The target is a tetratricopeptide repeat protein from Acinetobacter: MDAVIQNDLAAMLTKGIGTDKNPEKVLFWLNKAAEQNFPEAQYNLANAYRDGVVVQKNEEKALELYLKAAEQNLPEAQSNAAYIYANTYNDLEKEKI

The starting antibody Fv, numbered sequentially along each chain: VH: QVQLQESGPGLVKPSETLSLTCTVSGFTRRVNYWHWVRQAPGKGLEWLGVITFRRNTHYNTPFTSRLTISVDTSKNQFSLKLSSVTAADTAVYYCAREGNIAIDHWGQGTLVTVSS VL: EIVLTQSPDFQSVTPKEKVTITCRASQSVIFELHWYQQKPDQSPKLLIKHADTLLSGIPSRFSGSGSGTDFTLTINSLEAEDAATYYCQQNAQYPYTFGQGTKLEIK

Structure prediction before any mutation:
């Protein structure tokens, strides 16, 4: 299934992630689309990790996904939350590990 | 590709602290998660813990009181300290990197024996 | 904590046969289930990430399937070099956990 179709399914469900009757399938398709570097899917998956919706809350995974989407100029991912996390990322560039 | 190498004493006395260092090179990602995993002789893999790129640590439940994982960024190293060891802590210790969804690179492993 | 239970613990297999290894999670990991191969005296090697995605360089005779709680690793035509111990591993939540392992031997 190509990334456009996978993301369209996820976009139809983004209003109701966490309230959908089958939220695990939503996250499955979001993951497939995010792996194909689709920025809306990366953003929506980041939200799920940030809020602990269906997945265990994980701010590091959320930040990683927001940054991938922000690099592709997705406006929502360029929000203050993504900017705040990017300062951490810039500090890591100056460190070797 | 990223390379990881464990170093440290191969023999540790009971009740003392096991201390290992993992030296990392060749990494091309900004975001990395640095893990320790061990394997007792003839046994399965046991996840010990992780230190994240934000320097948060997460430890497996049996080790929360004895385990410390830390980073020395100036040396490209991360370390394991396991206090109050017993013979049950004898194992091959692996350092490993999680970067692309999963733990995808492992050191060669180092055997640590706890014996008098 | 999420317990991963593999089946079987051990299997002696003939070359060219199909091998199926299962991993059952005590609660849903959705797709955050990975498979590792460990040959004697070697470090583990990642074979499959996210239940079904082969890593580059892994032979196509390996495949993975499943989601939620039930997962399968399949070797469609076993080769002698596939004798190893196989582990499933979840990173859906901390602590990360491994299955107990499945040892495959030739014959």
């Amino acid at each position: 299934m190509d990334a456009v179709i996978q993301n369209d399914l996820a976009a139809m469900l983004t209003k109701g992630i966490g309230t959908d009757k089958n939220p695990e399938k939503v996250l499955f398709w979001l993951n497939k689309a995010a792996e194909q570097n689709f920025p809306e899917a990366q953003y929506n998956l980041a939200n799920a990790y940030r809020d602990g919706v269906v997945v265990q809350k994980n701010e590091e995974k959320a930040l990683e996904l927001y940054l991938k989407a922000a690099e592709q100029n997705l406006p929502e991912a360029q929000s203050n939350a993504a900017y705040i996390y990017a300062n951490t990322y810039n500090d890591l560039e100056k460190e070797k590990i | 590709q990223v390379q990881l190498q464990e170093s440290g004493p191969g023999l540790v006395k009971p009740s003392e602290t096991l201390s290992l260092t993992c030296t990392v090179s060749g990494f091309t990602r900004r975001v990395n998660y640095w893990h320790w995993v061990r394997q007792a002789p003839g046994k399965g893999l046991e996840w010990l813990g992780v230190i994240t790129f934000r320097r948060n640590t997460h430890y497996n439940t049996p080790f929360t009181s004895r385990l410390t994982i830390s980073v020395d960024t100036s040396k490209n190293q991360f370390s394991l300290k396991l206090s109050s060891v017993t013979a049950a802590d004898t194992a091959v210790y692996y350092c490993a990197r999680e970067g692309n969804i999963a733990i995808d690179h492992w050191g060669q492993g180092t055997l640590v024996t706890v014996s008098s | 904590e999420i317990v991963l239970t593999q089946s079987p613990d051990f299997q002696s297999v003939t070359p060219k046969e199909k091998v199926t290894i299962t991993c059952r999670a005590s609660q849903s990991v959705i797709f955050e289930l990975h498979w590792y191969q460990q040959k004697p005296d070697q470090s583990p090697k990642l074979l499959i990430k996210h239940a079904d995605t082969l890593l580059s360089g892994i032979p196509s005779r390996f495949s993975g399937s499943g989601s939620g709680t039930d997962f399968t690793l399949t070797i469609n035509s076993l080769e002698a070099e596939d004798a190893a111990t196989y582990y499933c591993q979840q990173n859906a939540q901390y602590p990360y956990t491994f299955g107990q392992g499945t040892k495959l031997e030739i014959k």

All structures, and all verdicts on whether binding rises, falls or holds, are computed rather than measured.

## Mutant 1

Does the heavy-chain W34D and R55G variant hold the target more tightly? Seemingly not; its predicted grip loosens. W34 packed against target I97, and R55 hydrogen-bonded to that residue's backbone. The mutant cannot be placed reliably, but losing either contact could matter.

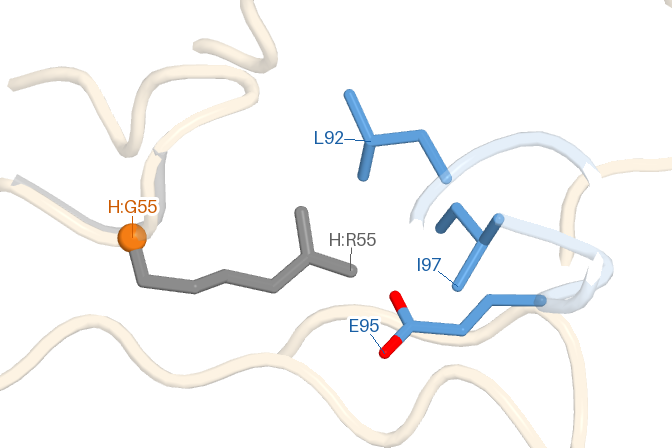
Heavy-chain R55G is laid onto the parent's pose near target L92, E95 and I97, with the old side chain gray, the new orange and the target blue. Only one of the repeated predictions is pictured each time, with dashes for its possible hydrogen bonds; only those that persist from model to model count as bonds in the text.

## Mutant 2

Do heavy-chain R30S and R54A with light-chain Y94A reduce binding? Yes, they are predicted to. The original residues met target Y89, E60 and Q56, respectively. Smaller side chains may cover less surface, though no dependable pose confirms this.

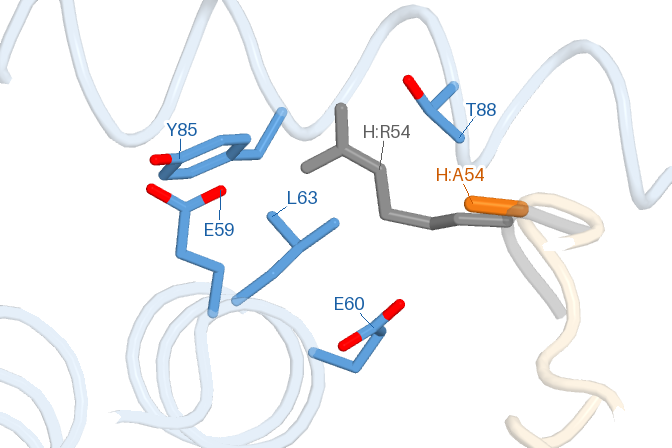
Heavy-chain R54A is overlaid on the parent's pose near target E59, E60 and T88.

## Mutant 3

Do heavy-chain Y33D and R55G favour binding or disfavour it? They disfavour it, by prediction. The pose is uncertain, but aspartate may repel target E60, where Y33 rested, and glycine lacks the side chain that reached target I97.

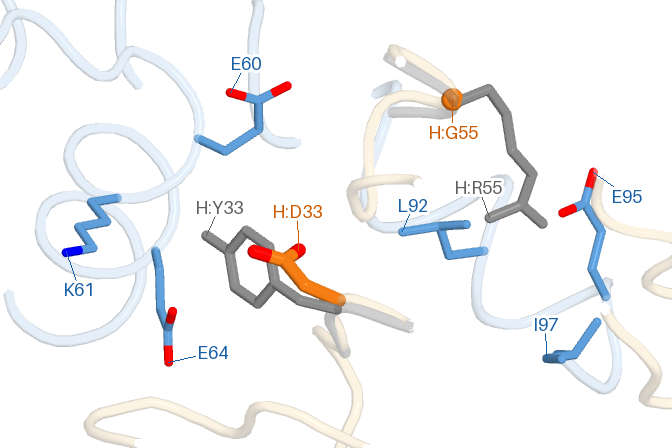
Heavy-chain Y33D and R55G are overlaid on the parent's pose near target E60 and I97.

## Mutant 4

Are heavy-chain Y33R and R55Y with light-chain F31T an upgrade or a downgrade? A predicted upgrade, making this the parent for further substitutions. Heavy-chain R33 trades packing on target E60 for a salt bridge to E64, while Y55 loses the bond to target I97. Light-chain T31 gives up target L27, keeps F28 and hydrogen-bonds to N31. The salt bridge may help, but its effect is not isolated.

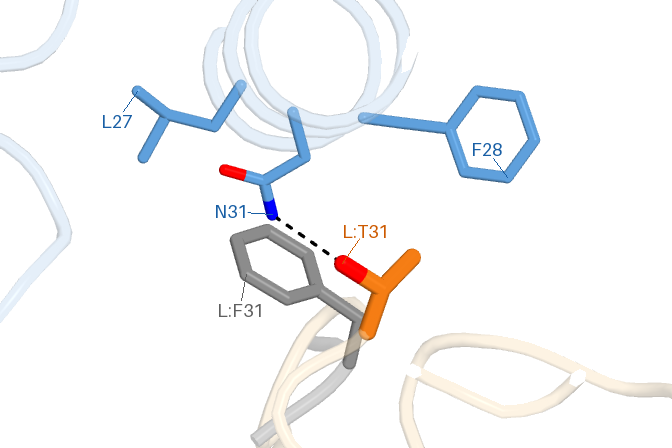
Light-chain F31T is shown with target L27, F28 and N31.

## Mutant 5

Is binding gained or reduced with heavy-chain Y55G and G99P plus light-chain E32D? Greatly reduced, the prediction says. The two heavy-chain residues made little contact, while light-chain E32 hydrogen-bonded to target N31. Aspartate may fall short, or proline may distort the loop; no reliable pose settles it.

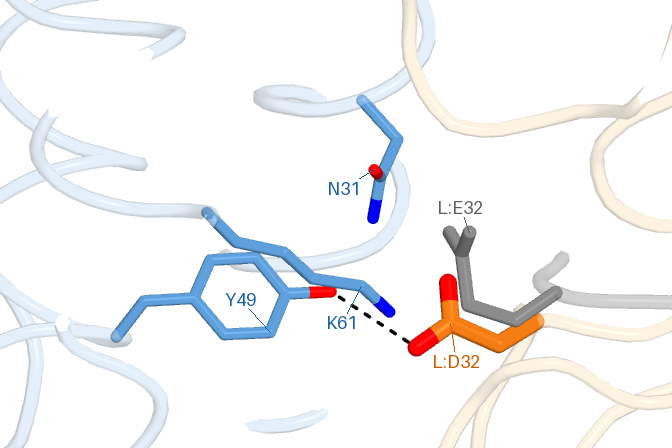
Light-chain E32D appears with target N31, Y49 and K61.

## Mutant 6

Tighter or looser binding after heavy-chain N100L with light-chain T31F and Q93E? Much looser, as modelled, with no trustworthy pose. The replaced residues met target K68, F28 and N31, and Q56, respectively. Leucine's side chain cannot keep the hydrogen bond to K68, one possible cause.

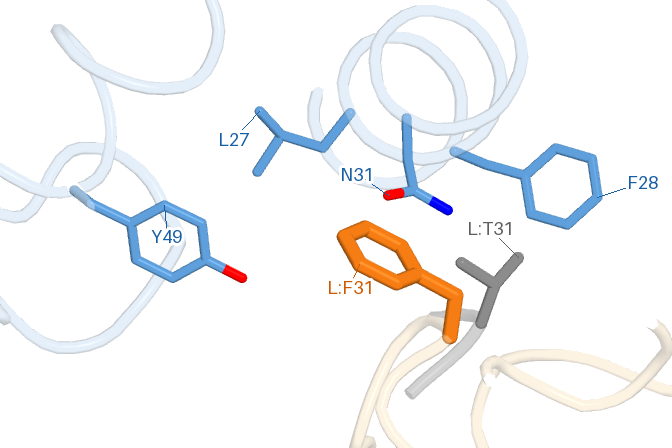
Light-chain T31F is drawn with target L27, F28 and N31.

## Mutant 7

Does the variant with light-chain T31F alone hold on more tightly? Seemingly yes, by prediction, and it becomes the parent. The restored ring packs against target L27, F28 and N31, apparently outweighing threonine's hydrogen bond, even as heavy-chain R33 loses its salt bridge. Mutant 6's loss therefore probably involves its other substitutions.

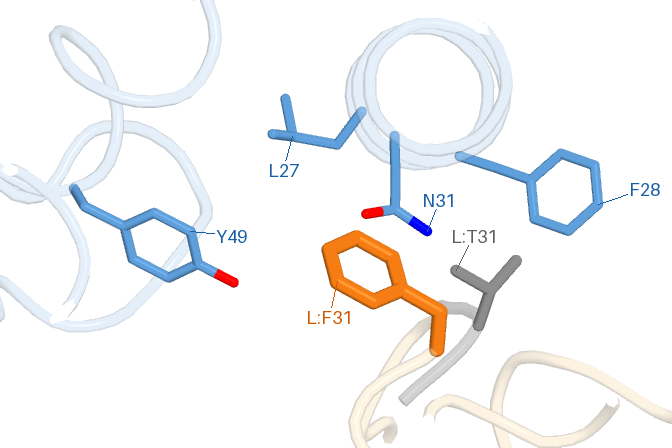
Light-chain T31F sits beside target L27, F28, N31 and Y49.

## Mutant 8

Do heavy-chain F27Y and R54N reduce binding? Yes, predicted binding falls sharply. Position 27 loses only glancing contacts. N54 still touches target T88 but lacks arginine's salt bridge to E59, suggesting that positive charge suits this acidic patch.

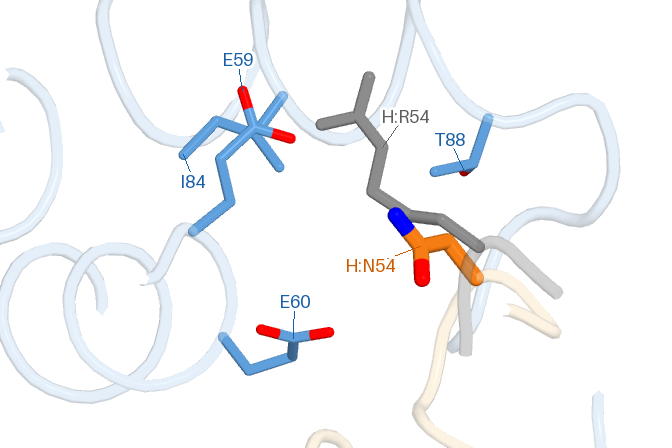
Heavy-chain R54N is shown with target E59, E60 and T88.

## Mutant 9

Does light-chain S28F favour binding or disfavour it? It strongly disfavours it in the model. Serine hydrogen-bonded to target E24, whereas phenylalanine only grazes it. A carboxylate probably prefers the small hydroxyl to a greasy ring.

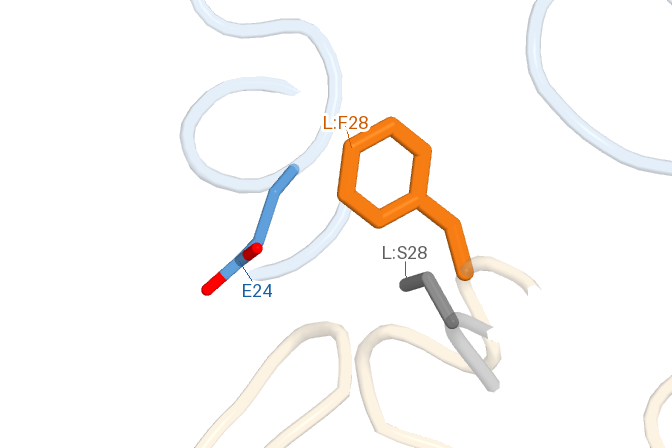
Light-chain S28F appears beside target E24.

## Mutant 10

Is heavy-chain N100Q with light-chain F31L an upgrade or a downgrade? A large predicted downgrade. Heavy-chain Q100 reaches target K68 as well as E64, but light-chain L31 misses target L27, and heavy-chain R29 approaches the like-charged K68. Lost packing and repulsion may both contribute.

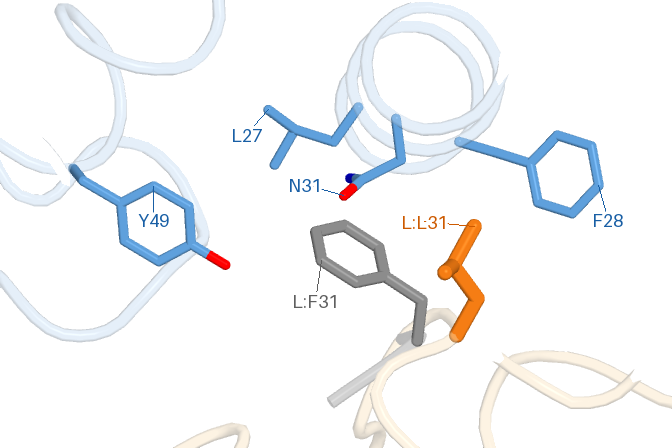
Light-chain F31L is drawn with target L27, F28 and N31.

## Mutant 11

Is binding gained or reduced with light-chain I30V and A92L? Computed binding is greatly reduced. V30 keeps the contact with target E24, and L92 packs against target V55 where alanine brushed Q56 and K61. These contacts do not explain the drop.

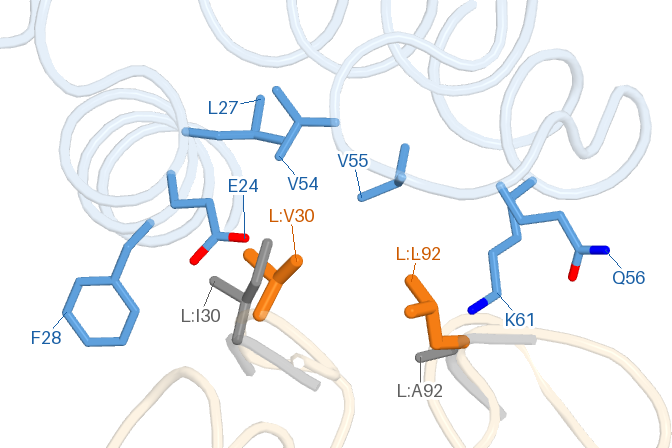
Light-chain I30V and A92L appear with target E24, V55, Q56 and K61.

## Mutant 12

Tighter or looser binding after light-chain D52G? Far looser, by prediction, and the pose becomes uncertain. Aspartate formed a salt bridge with target K32. Glycine removes that charge pairing, the likely cause, and may also slacken the loop.

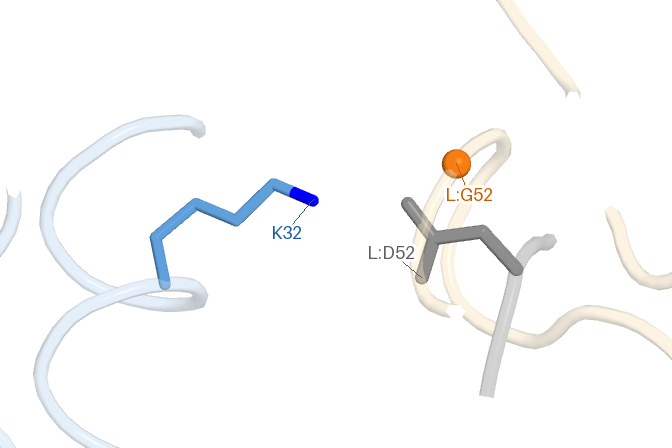
Light-chain D52G is shown beside target K32.

## Mutant 13

Does the heavy-chain F53K variant hold on more tightly? Seemingly not; its modelled grip loosens. Phenylalanine lay against target E60 and L63, while lysine merely skims Y89. Despite the nearby acids, this spot seems to need packing more than charge.

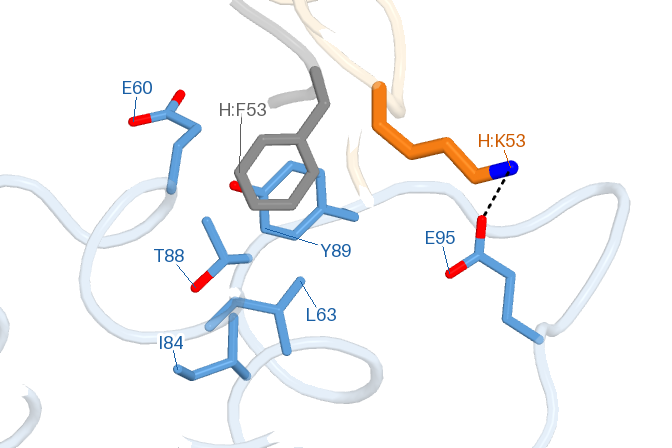
Heavy-chain F53K is drawn with target E60, L63 and Y89.

## Mutant 14

Do heavy-chain R33D, G99E and N100L reduce binding? No, predicted binding roughly holds, and the parent stays. The pose changes, however. Heavy-chain R33 and N100 lay by target E60 and E64; now D33 and E99 engage target K15, and L100 meets target A11, T14 and N44. This says little about their fit at the original site.

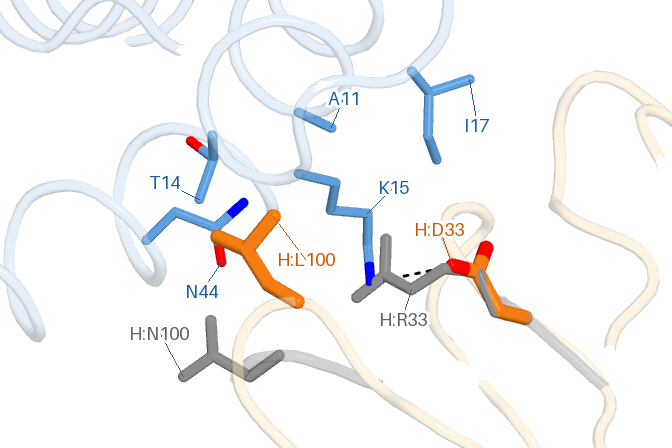
Heavy-chain N100L and R33D appear near target A11, T14, K15 and N44, with the parent laid onto the new pose.

## Mutant 15

Do heavy-chain Y55R and I101L favour binding or disfavour it? They favour it in the prediction, and both are kept. R55 regains its hydrogen bond to the backbone of target I97. L101 packs against target K61 and L65, where isoleucine had no steady contact. Either could account for the gain.

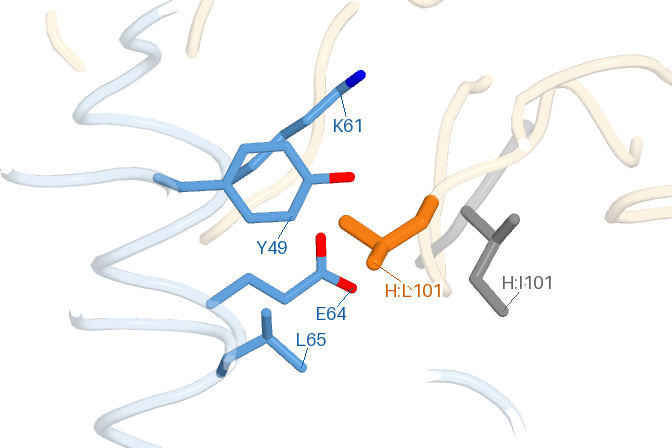
Heavy-chain I101L is shown with target Y49, K61, E64 and L65.

## Mutant 16

Is heavy-chain T52Y with light-chain K49I an upgrade or a downgrade? A steep predicted downgrade. Heavy-chain T52 hydrogen-bonded to target E60, while light-chain K49, in the framework, hardly reached target E35. Tyrosine may crowd E60, but there is no reliable pose to check.

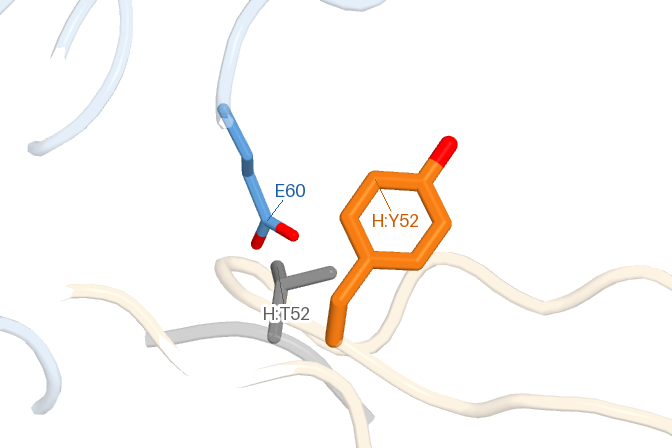
Heavy-chain T52Y appears beside target E60.

## The resulting design

Which design comes out best? Mutant 15, predicted to bind far better than the start, from which it differs only by heavy-chain Y33R and I101L: VH: QVQLQESGPGLVKPSETLSLTCTVSGFTRRVNRWHWVRQAPGKGLEWLGVITFRRNTHYNTPFTSRLTISVDTSKNQFSLKLSSVTAADTAVYYCAREGNLAIDHWGQGTLVTVSS VL: EIVLTQSPDFQSVTPKEKVTITCRASQSVIFELHWYQQKPDQSPKLLIKHADTLLSGIPSRFSGSGSGTDFTLTINSLEAEDAATYYCQQNAQYPYTFGQGTKLEIK

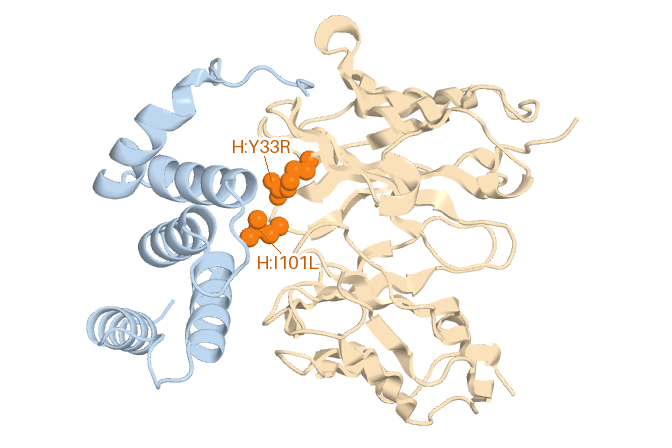
The final complex shows the target in pale blue, the binder in pale orange and the side chains changed from the start as orange spheres.

What does this target want from a binder? In a moderately confident interface, the predictions favour heavy-chain arginines at 33 and 54 and small hydrogen-bonding residues at 52, 56 and 100, around the target's acidic E60 and E64. They favour heavy-chain F53 against target L63, L101 against target K61 and L65, and W34 and R55 at target I97. Most of these preferences rest on combined substitutions or on contacts alone.

Single substitutions give firmer support to heavy-chain F53 and to three light-chain features: a small hydrogen-bond donor at 28 for target E24, an aromatic ring at 31 for target L27, F28 and N31, and an acid at 52 for target K32. The predictions argue against putting bulky rings in place of the small polar residues, replacing those phenylalanines with smaller or charged side chains, or removing the charge that faces K32.